Mutating a nanobody against a Flavobacterium TonB C-terminal domain-containing protein

The target was a TonB C-terminal domain-containing protein from Flavobacterium: MKTIKVLFFMLFSMLGFAQNVEPAASPNTDDNSIYNTSGIEVKPEFPGGLNEFYKYIGKNYKTPNVKGLKGKVFVTFVIEKDGSLSDIKVIRDIGLGTGEEAIRVLKECPKWIPGEQNGQKVRVMYALPISIQLP

Starting nanobody, numbered sequentially rather than by an antibody scheme: QVQLQESGGGLVQAGGSLRLSCAASGSLTNNDVTTWYRQAPGKQREWVATMLNDDKIEYASSVEGRFTLSRDNAKNTVYLQMNSLKPEDTAVYYCNLYKRREMYWGQGTQVTVSS

Here is the predicted structure of the unmutated complex.
Amino acid sequence: MKTIKVLFFMLFSMLGFAQNVEPAASPNTDDNSIYNTSGIEVKPEFPGGLNEFYKYIGKNYKTPNVKGLKGKVFVTFVIEKDGSLSDIKVIRDIGLGTGEEAIRVLKECPKWIPGEQNGQKVRVMYALPISIQLP
Amino acid sequence: QVQLQESGGGLVQAGGSLRLSCAASGSLTNNDVTTWYRQAPGKQREWVATMLNDDKIEYASSVEGRFTLSRDNAKNTVYLQMNSLKPEDTAVYYCNLYKRREMYWGQGTQVTVSS
Repeated sequence: MKTIKVLFFMLFSMLGFAQNVEPAASPNTDDNSIYNTSGIEVKPEFPGGLNEFYKYIGKNYKTPNVKGLKGKVFVTFVIEKDGSLSDIKVIRDIGLGTGEEAIRVLKECPKWIPGEQNGQKVRVMYALPISIQLP
Repeated sequence: QVQLQESGGGLVQAGGSLRLSCAASGSLTNNDVTTWYRQAPGKQREWVATMLNDDKIEYASSVEGRFTLSRDNAKNTVYLQMNSLKPEDTAVYYCNLYKRREMYWGQGTQVTVSS
């Protein structure tokens, strides 16, 4: 009898904590439901995989004709629920039109296979370096 | 609107270490891109290191192996651990944050490495 009352009081307290800790679903205040590639259940994928994506970049990226140019262009973009790329931004370039060329190539990119979380297609931010190494 | 405040700069002997901090007034997430730049007097601003996300951290060749970039999301702070400092590392170090399609800059912190 007394142990049942203590157990009931403990269960009520835990239920109270769970209800207080889990309020109604709150909106994502950062990037409006944009996920990062680390930590999602199904990562977005270029058709044929990441190696095919870098082949696309290598084939289509026009480097400036500057001997000995070395460096990395950092870009971010969103892979949308339909696989299209949006919000393409150059975080850092090395000048000579290298950032603008990255934007052009990504705007022409074939659609990706979108990422998934909880069985739903989601928007995913992708960030990558494009390495330039001219002789 | 995000405000960034660098700290941890100062005067140090060659071979010494410093840890720079960049405190953000808002939340930092794995979707945010953080960068350190430095600028010596009379020189162009130089890229030092970028955290594209937790899995993609890039360093300039001049600092690779000596500098380490990290983030503490609970404190909304990015750190630049600088080891084996050289006189050529003397500069004002600036923190940059790319968040929600906007770039934010700190005021900078001076690092002086004496020979």

All structures and binding changes here were computed predictions, not measurements.

K56S, in the binder's CDR2, was predicted to reduce affinity sharply compared with the starting parent. K56 had donated a hydrogen bond to the backbone of target A127, on a strand. Serine may have been too short to reach that strand, but the variant could not be placed reliably on the target, so its contacts were unknown. The parent was kept.

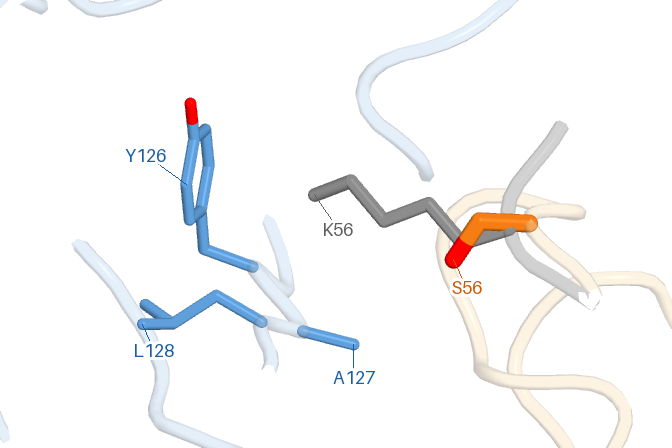
K56S beside target Y126, A127 and L128, with the old side chain gray, the new one orange and target residues blue. Only one of the repeated predictions is pictured each time, with dashes for its possible hydrogen bonds; the discussion ignores those that don't recur across predictions.

After N31S in CDR1, the binder showed a loss in predicted affinity. N31 had hydrogen bonded to the backbone of target I34 and rested against target N36 and M125. Serine kept only the N36 contact, the binder shifted, and its N30 stopped packing against N36. The longer amide probably bridged this loop and strand better than a small hydroxyl could, and N31 stayed.

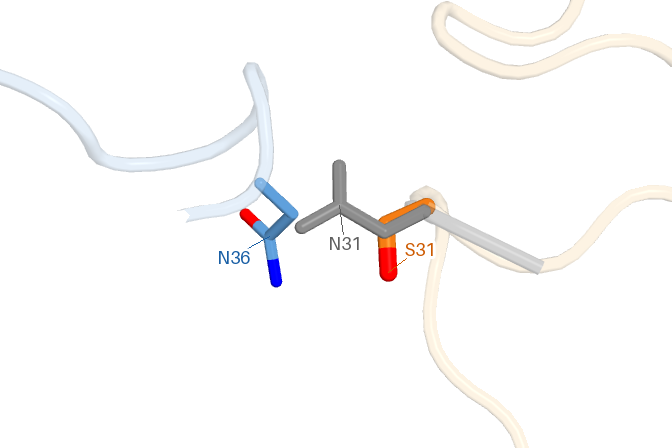
N31S next to target N36.

Relative to the parent, L52R in CDR2 made the modelled interaction much weaker. Leucine had sat against target F74 and A127, a nonpolar patch on the strands. No dependable pose emerged with arginine, plausibly because burying a long, charged side chain there was costly. The mutation was discarded.

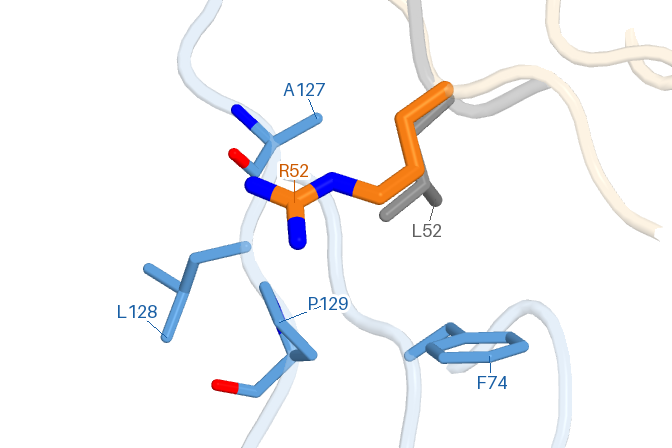
L52R with target F74, A127, L128 and P129.

With Y98L in CDR3, binding was expected to fall far below the parent's. The tyrosine ring had lain against target K89 and I91, whose hydrocarbon portions suit a broad, flat partner. Leucine kept the hydrophobic character but gave up both ring and hydroxyl. Without a trustworthy pose, it was unclear which loss mattered more. Y98 remained.

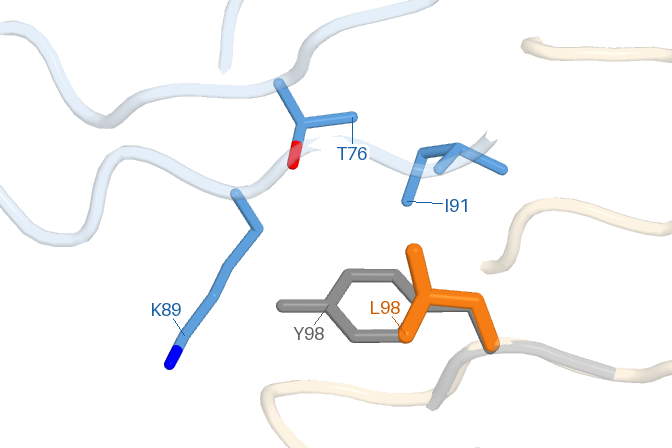
Y98L near target T76, K89 and I91.

K56L seemed to enhance predicted affinity greatly, and this variant became the parent. The lysine's hydrogen bond to the target A127 backbone gave way to leucine packing against target P129, and the binder changed its pose. Proline's ring offers a nonpolar surface that leucine can cover without burying a charge. Taken with K56S, this suggested that removing the charge was not enough, and that the replacement needed some hydrophobic bulk.

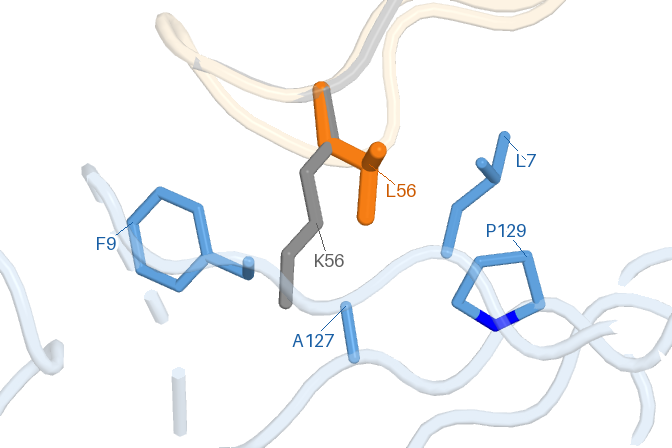
K56L with target L7, F9, A127 and P129.

The K99H variant, in CDR3, was a keeper, predicted to bind better than its parent. Neither lysine nor histidine made a consistent contact with the target, and binder N30 actually lost hydrogen bonds to target N36 and S38. The contacts therefore did not explain the gain. H99 was carried forward with L56.

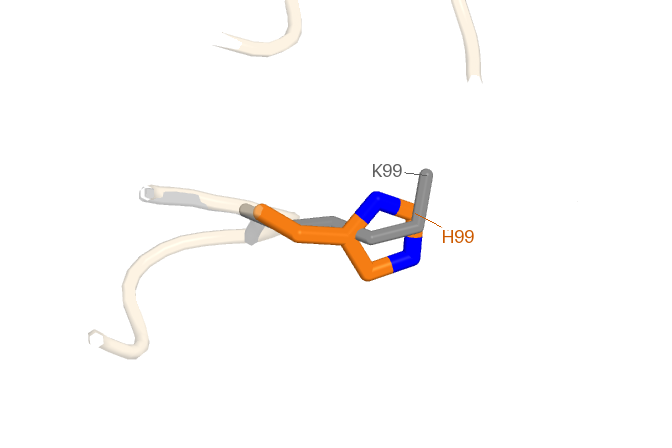
K99H, with no target residue close enough to draw.

L56R with H99K was predicted to reduce affinity heavily compared with the parent. Where leucine had packed against target P129, arginine only grazed P129 and target Y54, while binder position 99 still had no stable partner. Binder N53 picked up contacts with target M125 and A127, but binder N31 lost its hydrogen bond to target N36 and its packing against M125. Both mutations removed earlier gains, so the loss could not be assigned to one alone, and neither was kept.

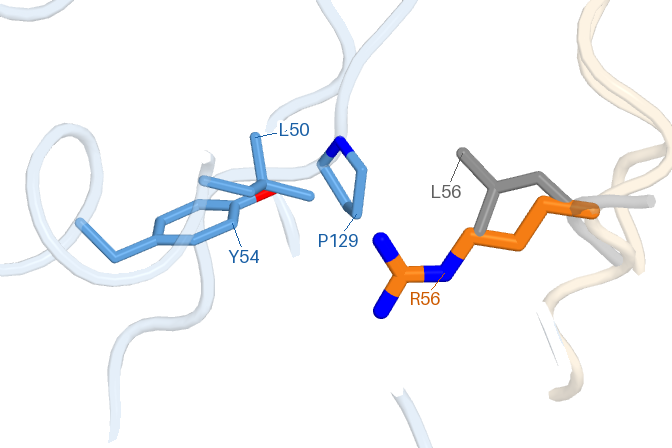
L56R near target L50, Y54 and P129.

After Y98F, the binder showed a large loss in computed affinity. In this parent, Y98 touched target K89, I91 and M125. Phenylalanine held on to K89 and I91 but lost M125, and binder M103 came away from K89. Since only the hydroxyl had been removed, it probably extended the side chain's reach or helped position the ring. That also fitted Y98L, and tyrosine was retained.

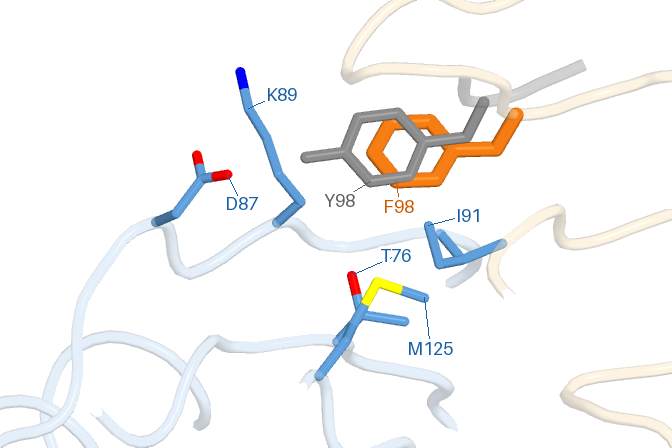
Y98F among target T76, D87, K89, I91 and M125.

Relative to the parent, N53R in CDR2 together with Y98F made the predicted interaction far weaker. N53 had only brushed target N36 and A127, whereas arginine hydrogen bonded to the A127 backbone. However, F98 again missed target M125, and binder N30 and N31 lost hydrogen bonds to N36. Y98F had been damaging alone, and the new bond evidently did not make up for it. The pair was dropped.

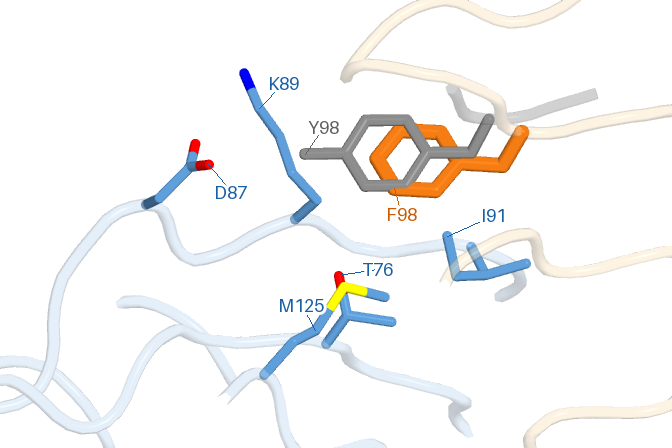
Y98F in the variant also carrying N53R, with target K89, I91 and M125.

Once E58I in CDR2 and M103E in CDR3 were introduced, binding was expected to decrease steeply. E58 had formed a salt bridge with target K72 and leaned on target F74, while M103 had packed against target K89 and I91. The variant removed a paired charge at one site and put a charge beside nonpolar surface at the other. Either could have hurt, but the pose was too uncertain to interpret. The parent stood.

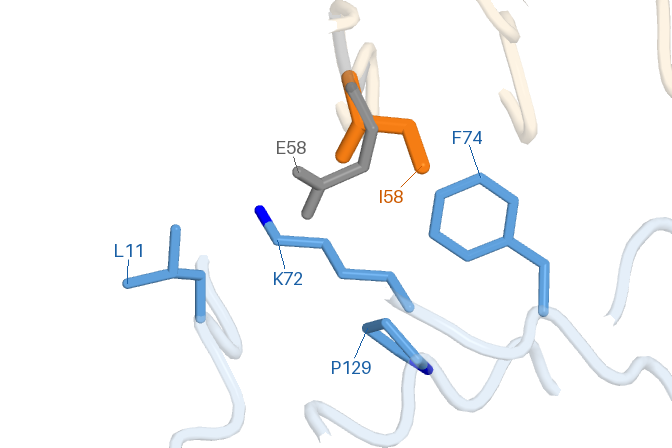
E58I with target L11, K72, F74 and P129.

T50V with L52V, both in CDR2, seemed to diminish predicted affinity severely. Both original residues had contacted target F74, with L52 also reaching target A127, and the variant had no reliable placement. Valine lacks threonine's hydroxyl and is shorter than leucine, so this patch may have needed a particular shape as well as hydrophobicity. The two effects were not separated, and neither mutation went forward.

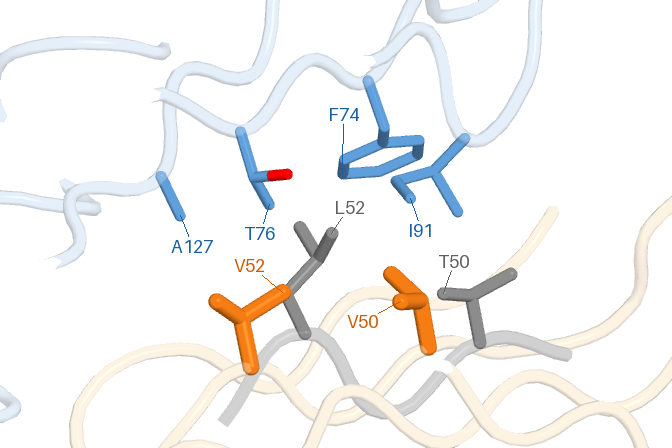
T50V and L52V near target F74, T76, I91 and A127.

The variant with T34P in CDR1 and D54F in CDR2 was one to keep, with better predicted binding, and became the parent. Binder position 34 made no lasting target contact before or after. D54 had made none either, but F54 settled against target P23, a favorable pairing of aromatic and proline rings. As the pose shifted, binder L52 reached target L128, and binder N53 gained hydrogen bonds to target N36 and T37. In exchange, binder V33 left target I91 and binder L56 left target P129. The new ring contact was a plausible contributor, but P34 could also have helped by reshaping CDR1.

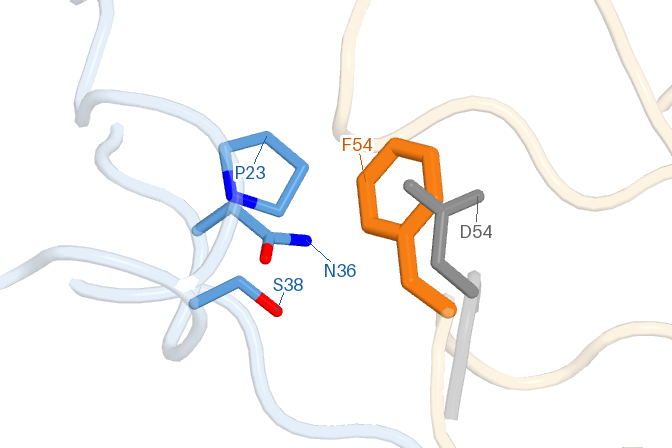
D54F with target P23, N36 and S38.

L52F with Y98D was predicted to reduce affinity greatly compared with that parent. L52 had fitted against target F74, A127, L128 and P129. In a shifted pose, F52 kept F74 and A127, traded the others for target T76 and I91, and made a backbone hydrogen bond to target N36. D98 scarcely reached target K89, giving up the tyrosine's packing on K89, I91 and M125. Earlier results made Y98D a likely culprit, though L52F was never tested alone. Both were rejected.

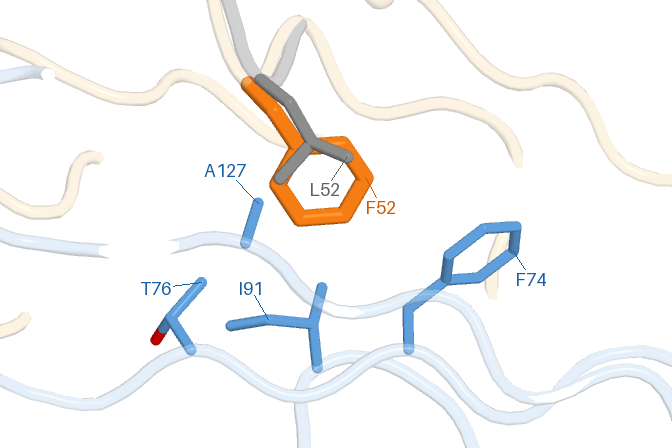
L52F beside target F74, T76, I91 and A127.

After N31S and the CDR2 mutation D55E, the binder showed a large drop in modelled affinity. D55 had been near the like charge of target E22, and E55 instead packed against and hydrogen bonded to target S38. Meanwhile, S31 only skimmed target M125 and lacked the asparagine's hydrogen bonds to target I34 and N36. Binder N30 and N53 also lost contacts with N36. This echoed N31S alone and left the effect of D55E unresolved. The parent was unchanged.

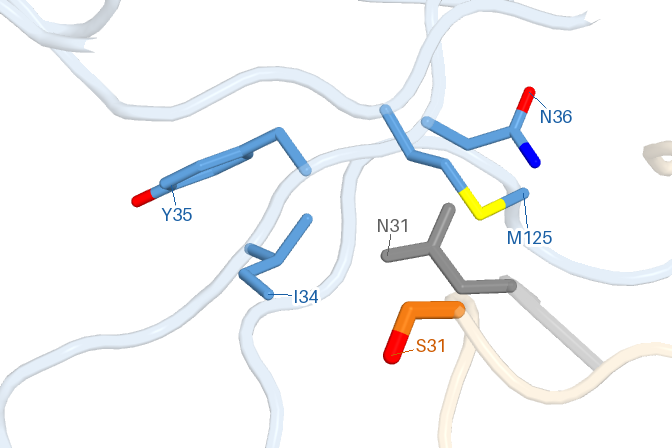
N31S with target I34, Y35, N36 and M125.

Relative to the parent, T35I in CDR1 with N53W made the computed interaction much weaker. T35 had been in marginal contact with target I91, while N53 had hydrogen bonded to target N36, T37 and S38. A bulky indole would probably struggle to replace that small amide, but no convincing pose emerged and T35I may have contributed. Neither was adopted.

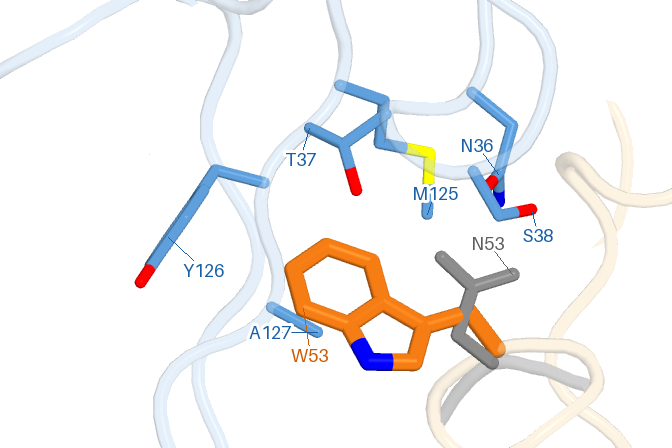
N53W near target N36, T37, S38 and M125.

The best design overall carried T34P, D54F, K56L and K99H. It had a confidently modelled interface and was predicted to bind far better than the starting nanobody.

Final sequence: QVQLQESGGGLVQAGGSLRLSCAASGSLTNNDVPTWYRQAPGKQREWVATMLNFDLIEYASSVEGRFTLSRDNAKNTVYLQMNSLKPEDTAVYYCNLYHRREMYWGQGTQVTVSS

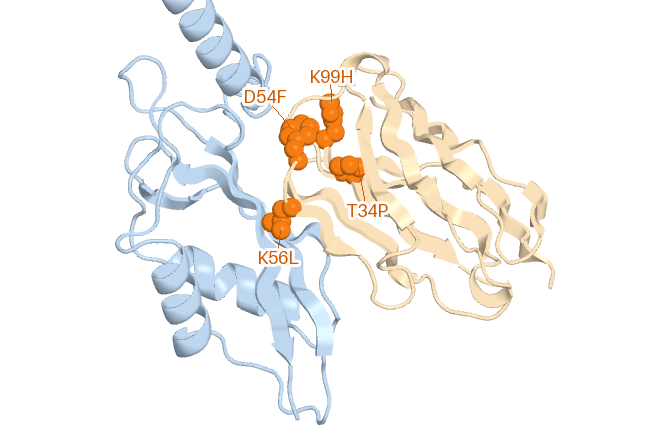
The final complex, with the target pale blue, the binder pale orange and side chains that differ from the start as orange spheres.

Against the target's strands, the predictions favored well-fitted hydrophobic packing. Binder W47, T50 and L52 covered target F74, with the leucine extending to A127, L128 and P129. Binder Y98 and M103 covered target I91, and position 98 preferred tyrosine even over phenylalanine. Leucine was the best residue tried at binder position 56, although its P129 contact did not persist. Binder F54 on target P23 was favored in combination with P34, and binder H99 helped without an evident contact.

Along the target loop from I34 to S38, the predictions favored compact hydrogen-bonding residues, supplied by binder N30, N31 and N53. Salt bridges completed the modelled interface, joining binder E58 to target K72, binder R100 to target D30, and binder R101 to target D31 and D87, though none was tested in isolation. The binder changes to avoid were serine at 31 or 56, arginine at 52 and the loss of tyrosine at 98. Paired mutations also argued, less firmly, against resizing L52, enlarging N53, or removing the charge at 58 while adding one at 103.